# Reading a nanobody interface on a DUF1871 family protein

A glutamate on a helix of the target, a DUF1871 family protein, places a negative charge beside a patch of isoleucine, valine and methionine side chains. The binder modelled against this mixed surface is a 120-residue nanobody.

Target sequence: MTILEDVNEILFTKWDPIGVRGVAPADEYMSIAVEIIELCGDEADPSQIAKFLAEKRTQDMMIEMDKSTDARAAKEIAAVINARKVQ

Starting nanobody: EVQLAESGGGLVEPGGSLRLSCAASGRTSSILAMGWGRQAPGKQRELVATINLAGTINYVDSVKGRFTISRDNAKNTVYLQMNSLKPEDTAVYYCNALSRKRGGGYERSWGQGTQVTVSS

Predicted starting complex, target first:
Amino acid sequence: MTILEDVNEILFTKWDPIGVRGVAPADEYMSIAVEIIELCGDEADPSQIAKFLAEKRTQDMMIEMDKSTDARAAKEIAAVINARKVQ
Amino acid sequence: EVQLAESGGGLVEPGGSLRLSCAASGRTSSILAMGWGRQAPGKQRELVATINLAGTINYVDSVKGRFTISRDNAKNTVYLQMNSLKPEDTAVYYCNALSRKRGGGYERSWGQGTQVTVSS
């Protein structure tokens, strides 16, 4: 799987603030995955990713803040991104 | 473009009930969730209740157990049953839809609003 596919999978299965898993295409969050990879540069910072996810949730989607979900997803996304840069 | 039309607001005594309705039209295939928000005088608009495509429902804590959101089988209409109303529920209630934007991203569209007044 590509790094984009990995990040999208985490967004779709572990983050999914709209709750579209099972009813929308599995690539629903691919555009957000692209934004995260562009945001991160050489190394991924979980805190930066968590802030970005919180902004998407509260500002773009106008969904109530959920810091624990955003932080947990951000840690997994950062881990996947940083693991791939070792290659 | 999604258009939203609300109805059902009014004046009711504390402890009373109202049922709000909202019909969506236009680009309804882009809708991912529908719901209700409210704006009390001097306050910011807040989401009150939402229902997504999967049927998952969320409420703000202040209305849990008193308000019920539902969607009809056509998927383009949502309702808000409001029971045990309190003066603190007085607000303009807005229907809303979360939808995909053309070209990517998300947006929430709002109706014109319907006034709910809870007063003795």

All structures here are computed, and each effect on binding is a judgment drawn from a prediction model's rating of the interface, with nothing measured. Numbering runs sequentially along each chain and follows no antibody scheme.

At the start, the nanobody's R100 and Y106 engage that glutamate, target E28, while its L32 and L98 rest on target I18. Each candidate makes one or more swaps in the incumbent, the best nanobody so far.

## CDR1 and CDR3

What follows from L to Q at position 32 in CDR1, with R to K at position 100 and Y to F at position 106 in CDR3?

Prediction: Computed affinity is lower, and the model cannot place the nanobody reliably. Glutamine brings polarity beside target I18, lysine alters the salt bridge to target E28, and phenylalanine lacks tyrosine's hydrogen-bonding hydroxyl. Any of these could contribute.

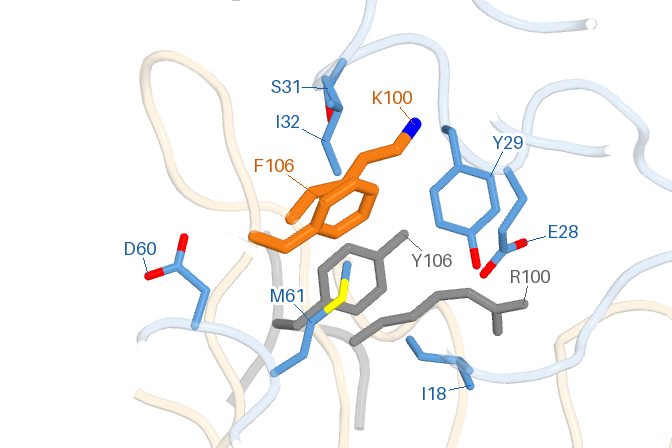
Y to F at position 106 and R to K at position 100 appear near target I18, E28 and M61, with old side chains gray, new ones orange and target residues blue. Only one of the repeated predictions is pictured each time, with dashes for its possible hydrogen bonds; a bond that most other predictions lack is treated as absent in the text.

How does L to I at position 98, in CDR3, fare?

Prediction: The swap is computed to be unfavorable. L98 lies against target I18 and M61, whereas the isoleucine version has no dependable pose. Branching closer to the backbone may fit poorly in this particular nanobody.

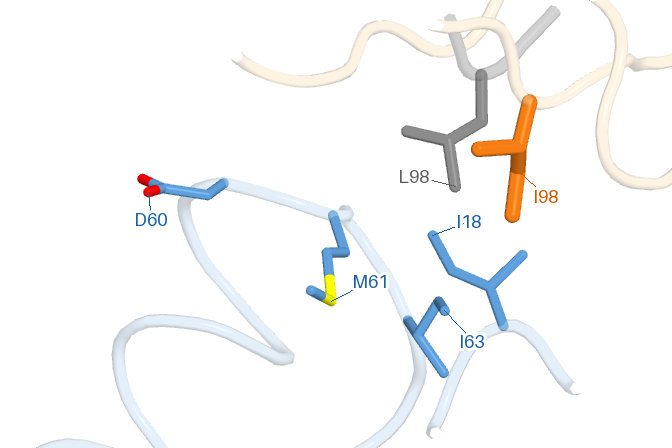
L to I at position 98 is shown with target I18, D60, M61 and I63.

What about A to E at position 33, in CDR1?

Prediction: Modelled affinity is much higher, and this candidate becomes the incumbent. Neither residue holds a steady target contact, so direct interactions do not explain the gain. Elsewhere, the nanobody's G105 backbone gains a hydrogen bond to target S31, and Y106 meets target I32, suggesting an indirect effect on how CDR3 sits.

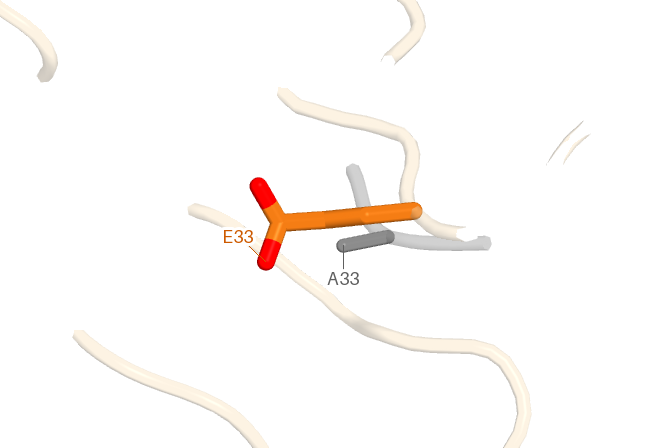
A to E at position 33 is shown, with no target residue near enough to draw.

## Across the CDR loops

What happens with L to F at position 32, N to L at position 52 in CDR2, and R to N at position 108 in CDR3?

Prediction: Expected affinity drops sharply, and the pose becomes uncertain. In the incumbent, N52 hydrogen-bonds to the backbone of target I18 and G19, which a leucine side chain cannot do. R108 bonds to the backbone of target M61 and leans on M62, where asparagine may fall short. Phenylalanine could also crowd target I18.

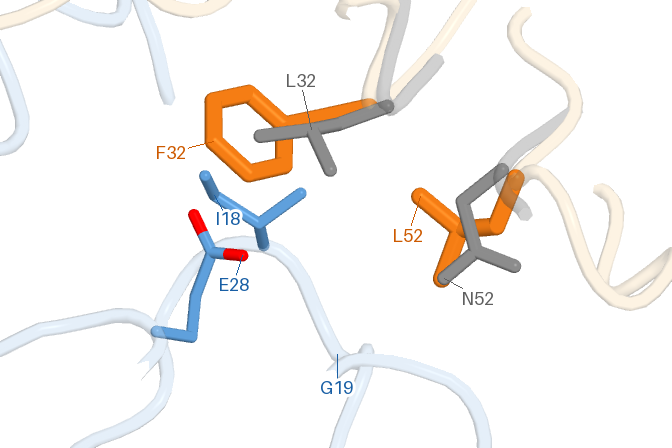
N to L at position 52 and L to F at position 32 are overlaid on the earlier pose near target I18, G19 and E28.

How do E to D at position 33, T to I at position 56 in CDR2, and G to P at position 103 in CDR3 perform?

Prediction: Together they are computed to be unfavorable. None of the old residues contacts the target steadily, and of the new ones only I56 grazes target G19. The bond from nanobody G105 to target S31 disappears, perhaps because proline or the shorter acid shifts CDR3.

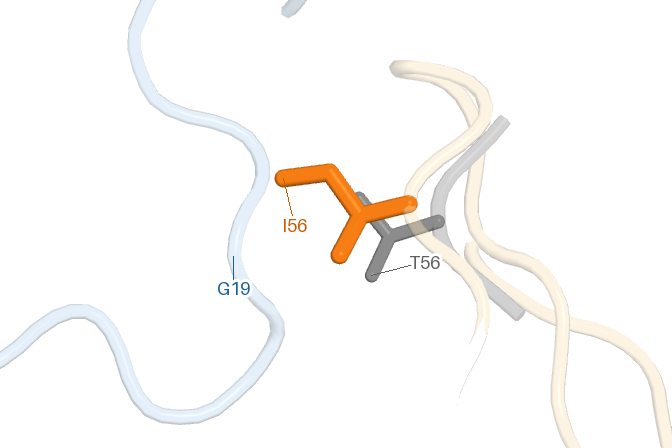
T to I at position 56 is shown beside target G19.

With E33 present, what does L to I at position 98 do?

Prediction: Computed affinity is about the same, so the incumbent stays. Isoleucine keeps target I18 and trades M61 for I63, while nanobody R108 gains a backbone-to-backbone hydrogen bond with target D60. The earlier penalty evidently depends on the surrounding sequence.

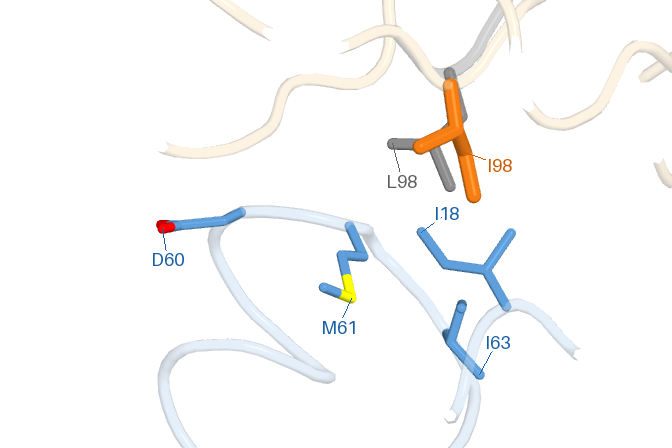
L to I at position 98 appears among target I18, D60, M61 and I63.

What results from L to P at position 53 in CDR2, R to Y at position 100 and R to S at position 108?

Prediction: The set is computed to be strongly unfavorable, with no trustworthy pose. It removes the leucine covering target V20 and V23, the charge paired with target E28, and the long side chain lying on target M62. Their separate costs are unknown.

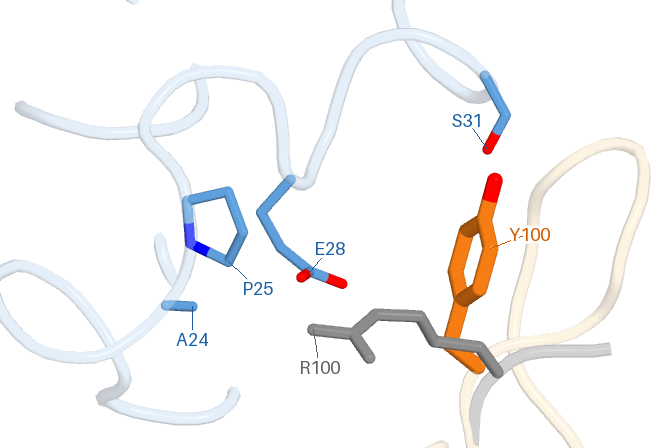
R to Y at position 100 is overlaid on the earlier pose near target A24, P25, E28 and S31.

And L to V at position 53, with L to Y at position 98 and G to D at position 105 in CDR3?

Prediction: Modelled affinity is far lower, and the placement is unresolved. Valine has less reach toward target V20 and V23, and tyrosine may be too bulky between target I18 and M61. Aspartate adds charge where glycine's backbone bonds to target S31, on a surface that already carries acids.

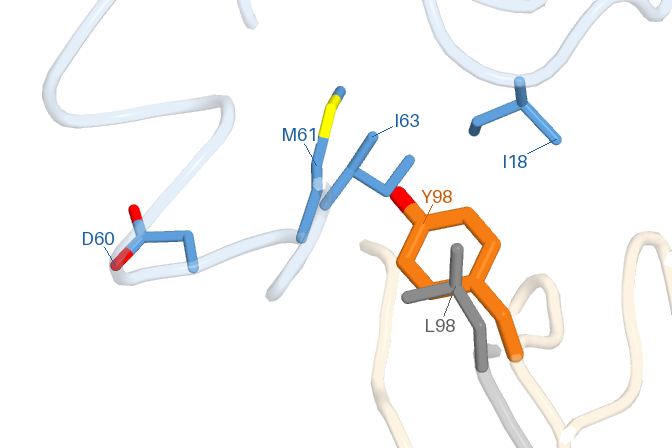
L to Y at position 98 is drawn with target I18, D60, M61 and I63.

What comes of three CDR3 swaps, L to I at position 98, Y to H at position 106 and E to A at position 107?

Prediction: Expected affinity is higher, and all three pass into the new incumbent. H106 keeps a hydrogen bond to target E28 and touches I18, Y29 and M61, though tyrosine's bond to the E28 backbone and its contact with I32 are gone. I98 again reaches target I63, R108 bonds to the target D60 backbone, and L53 gains target A24. Position 107 only brushes D60 before and after, but alanine may relieve repulsion between acids. No single swap can claim the gain.

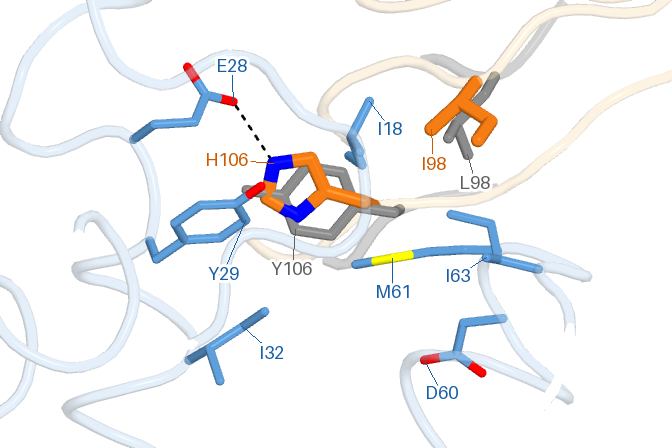
Y to H at position 106 and L to I at position 98 are shown with target I18, E28, Y29, M61 and I63.

## CDR2 and the target loop

How does N to Y at position 52 fare alone?

Prediction: Computed affinity falls steeply, and no convincing complex emerges. Asparagine's compact amide bonds to the backbone of target I18 and G19, a geometry that a large ring probably cannot reproduce.

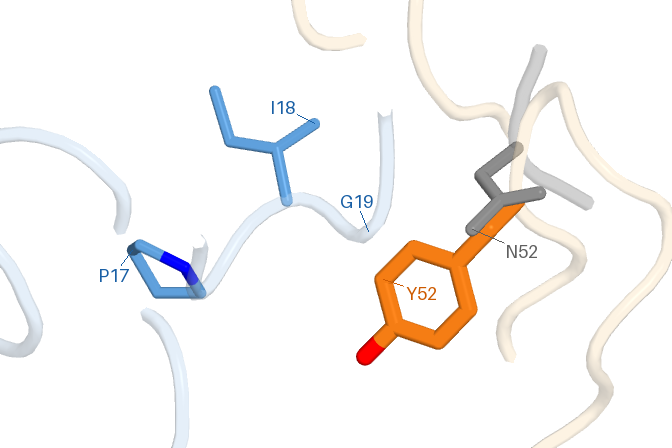
N to Y at position 52 appears beside target P17, I18 and G19.

What about N to G at position 52?

Prediction: This too is computed to be strongly unfavorable, leaving the pose in doubt. Glycine has no side chain to offer the target backbone. Since both small and large replacements suffer, the missing amide is a likelier common cause than crowding.

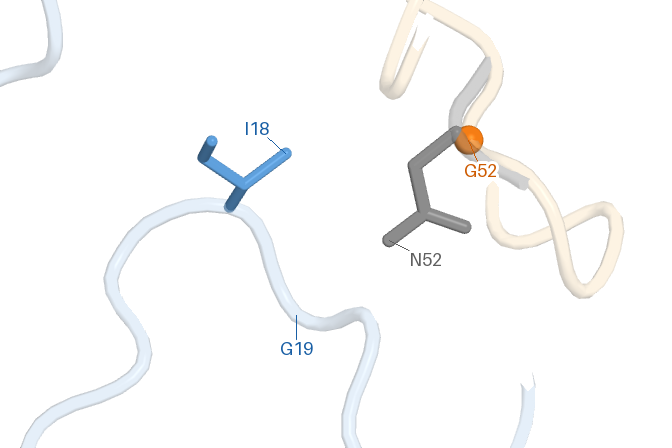
N to G at position 52 is overlaid on the earlier pose by target I18 and G19.

## The middle of CDR3

What does G to T at position 104 do?

Prediction: Modelled affinity is essentially unchanged, and the swap is not kept. G104 only skims target S31. T104 bonds to it through the backbone while G105 loses its own bond, apparently an even exchange.

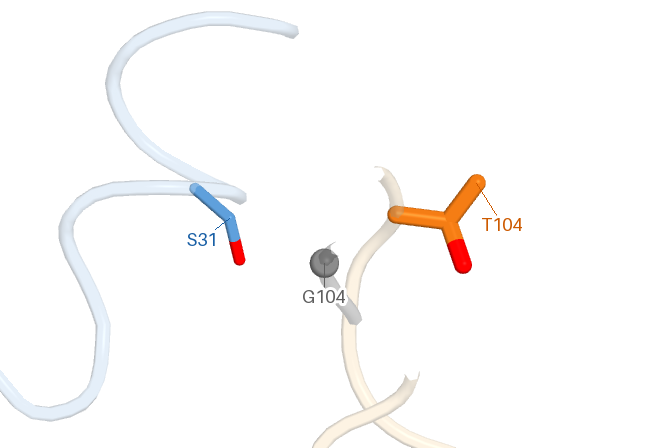
G to T at position 104 is shown with target S31.

Next door, how does G to N at position 105 perform?

Prediction: The swap is computed to be favorable and joins the incumbent. Glycine's backbone bond to target S31 gives way to a hydrogen bond with target K56, whose amino group suits an amide partner. Nanobody I98 also gains target M61, and H106 gains target I32, so closer packing may help.

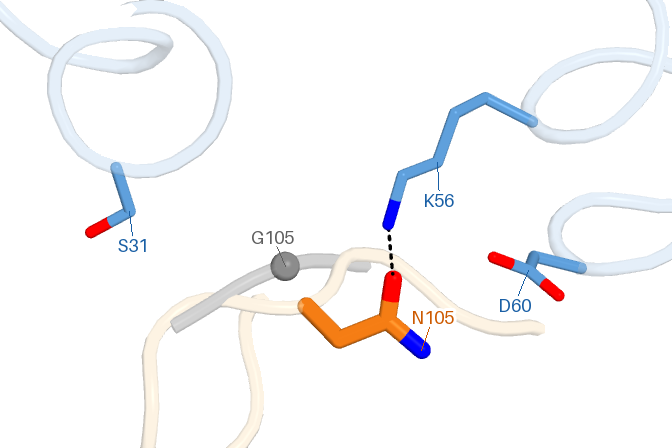
G to N at position 105 is drawn near target S31, K56 and D60.

What follows from G to V at position 104?

Prediction: Expected affinity is lower. Glycine's light touch on target S31 is lost, and valine finds no lasting partner. Nanobody L47, in the framework, gains target M62 while I98 loses target I63, which suggests that the nanobody settles differently.

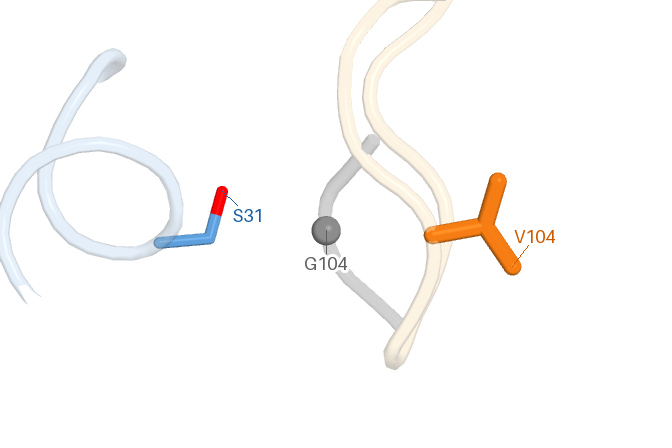
G to V at position 104 appears beside target S31.

## CDR2 and CDR3 across the site

How do N to G at position 52, H to L at position 106 and A to E at position 107 fare together?

Prediction: Computed affinity is much lower, without a reliable pose. The swap at position 52 is already costly alone, so the others cannot be judged. In principle, leucine forfeits histidine's bond to target E28, and glutamate puts an acid where alanine rests on target D60.

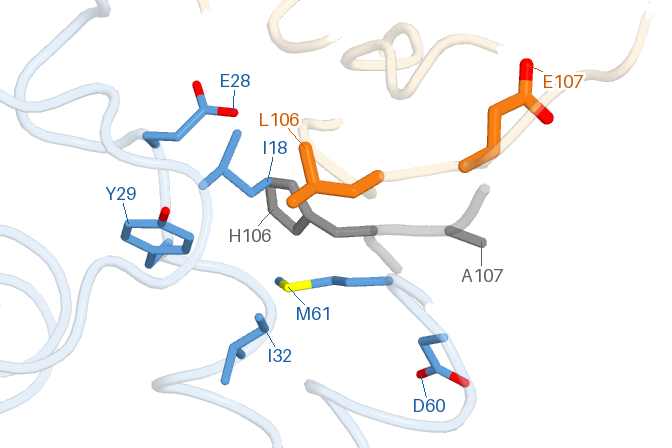
H to L at position 106 and A to E at position 107 are shown with target E28, Y29, I32, D60 and M61.

What does R to K at position 100 do by itself?

Prediction: It is computed to be strongly unfavorable, and the model no longer settles on a pose. Lysine keeps the positive charge, so the salt bridge to target E28 probably depends on arginine's reach and its flat, hydrogen-bonding guanidinium group.

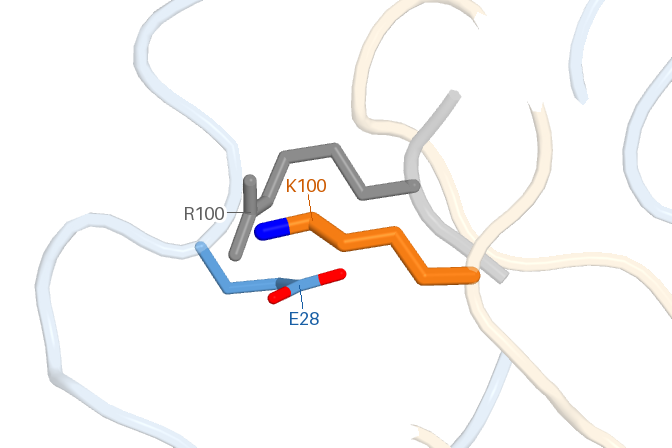
R to K at position 100 is drawn opposite target E28.

With N105 present, what comes of G to T at position 104?

Prediction: Modelled affinity is lower this time. As with valine, the touch on target S31 vanishes, L47 gains target M62 and I98 loses target I63. Once position 105 is no longer glycine, the loop may need flexibility at 104.

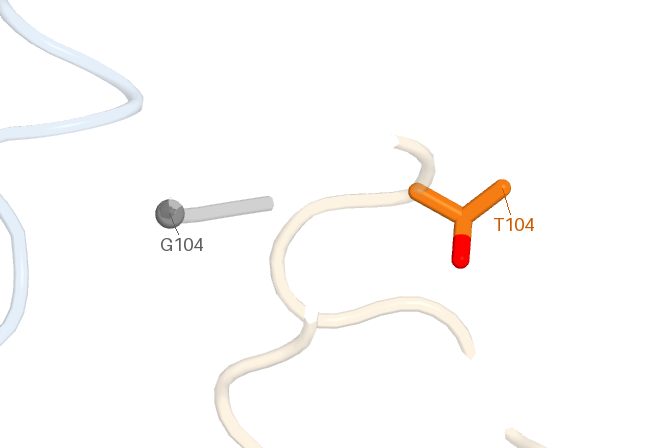
G to T at position 104 is shown with the old binder laid onto the new pose and no target residue near enough to draw.

What happens with A to G at position 54 in CDR2, R to L at position 100 and A to P at position 107?

Prediction: A large loss of affinity is expected, and the complex is poorly defined. Leucine cannot form the salt bridge to target E28, glycine removes the methyl group on target V23, and proline may distort the backbone near target D60. The first fits the lysine result, but is not isolated here.

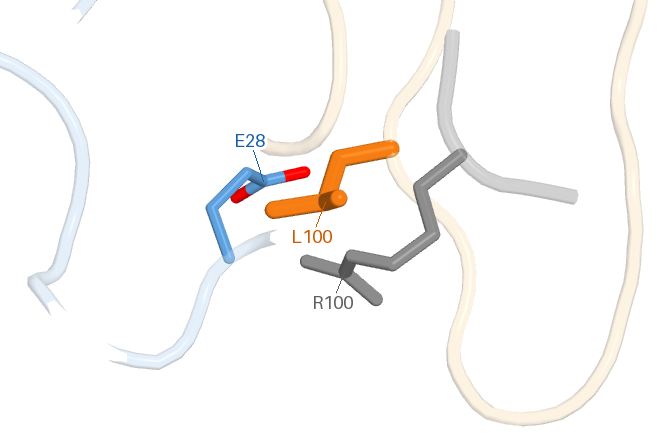
R to L at position 100 is overlaid on the earlier pose beside target E28.

## What the whole site wants

The best design carries A to E at position 33, L to I at position 98, G to N at position 105, Y to H at position 106 and E to A at position 107. Its predicted affinity is far higher than the starting nanobody's, and its interface is modelled with confidence.

Final nanobody: EVQLAESGGGLVEPGGSLRLSCAASGRTSSILEMGWGRQAPGKQRELVATINLAGTINYVDSVKGRFTISRDNAKNTVYLQMNSLKPEDTAVYYCNAISRKRGGNHARSWGQGTQVTVSS

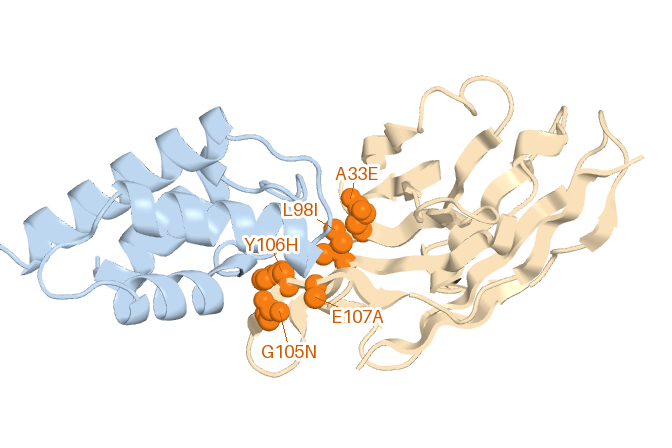
The final complex shows the target in pale blue and the nanobody in pale orange, with side chains that differ from the start as orange spheres.

The predictions most clearly favor precise polar partners on the nanobody: asparagine at 52 for the backbone of target I18 and G19, and arginine at 100 for target E28. They also favor asparagine at 105, facing target K56, and glutamate at 33, whose large benefit has no direct contact to explain it. Histidine at 106, bonding to target E28, and a small neutral residue at 107, beside target D60, are supported only as a group with isoleucine at 98.

Around these, the modelled interface uses aliphatic side chains at nanobody positions 32 and 98 to cover target I18, and at 53 and 54 to cover target V23. Nanobody R108 and W110 lie against target M62, with R108 also bonding to the neighboring backbone. Apart from position 98, these roles are not tested by single swaps.

The predictions argue against replacing the nanobody's N52 or R100, even with lysine for arginine, and against valine or threonine at 104 once N105 is present.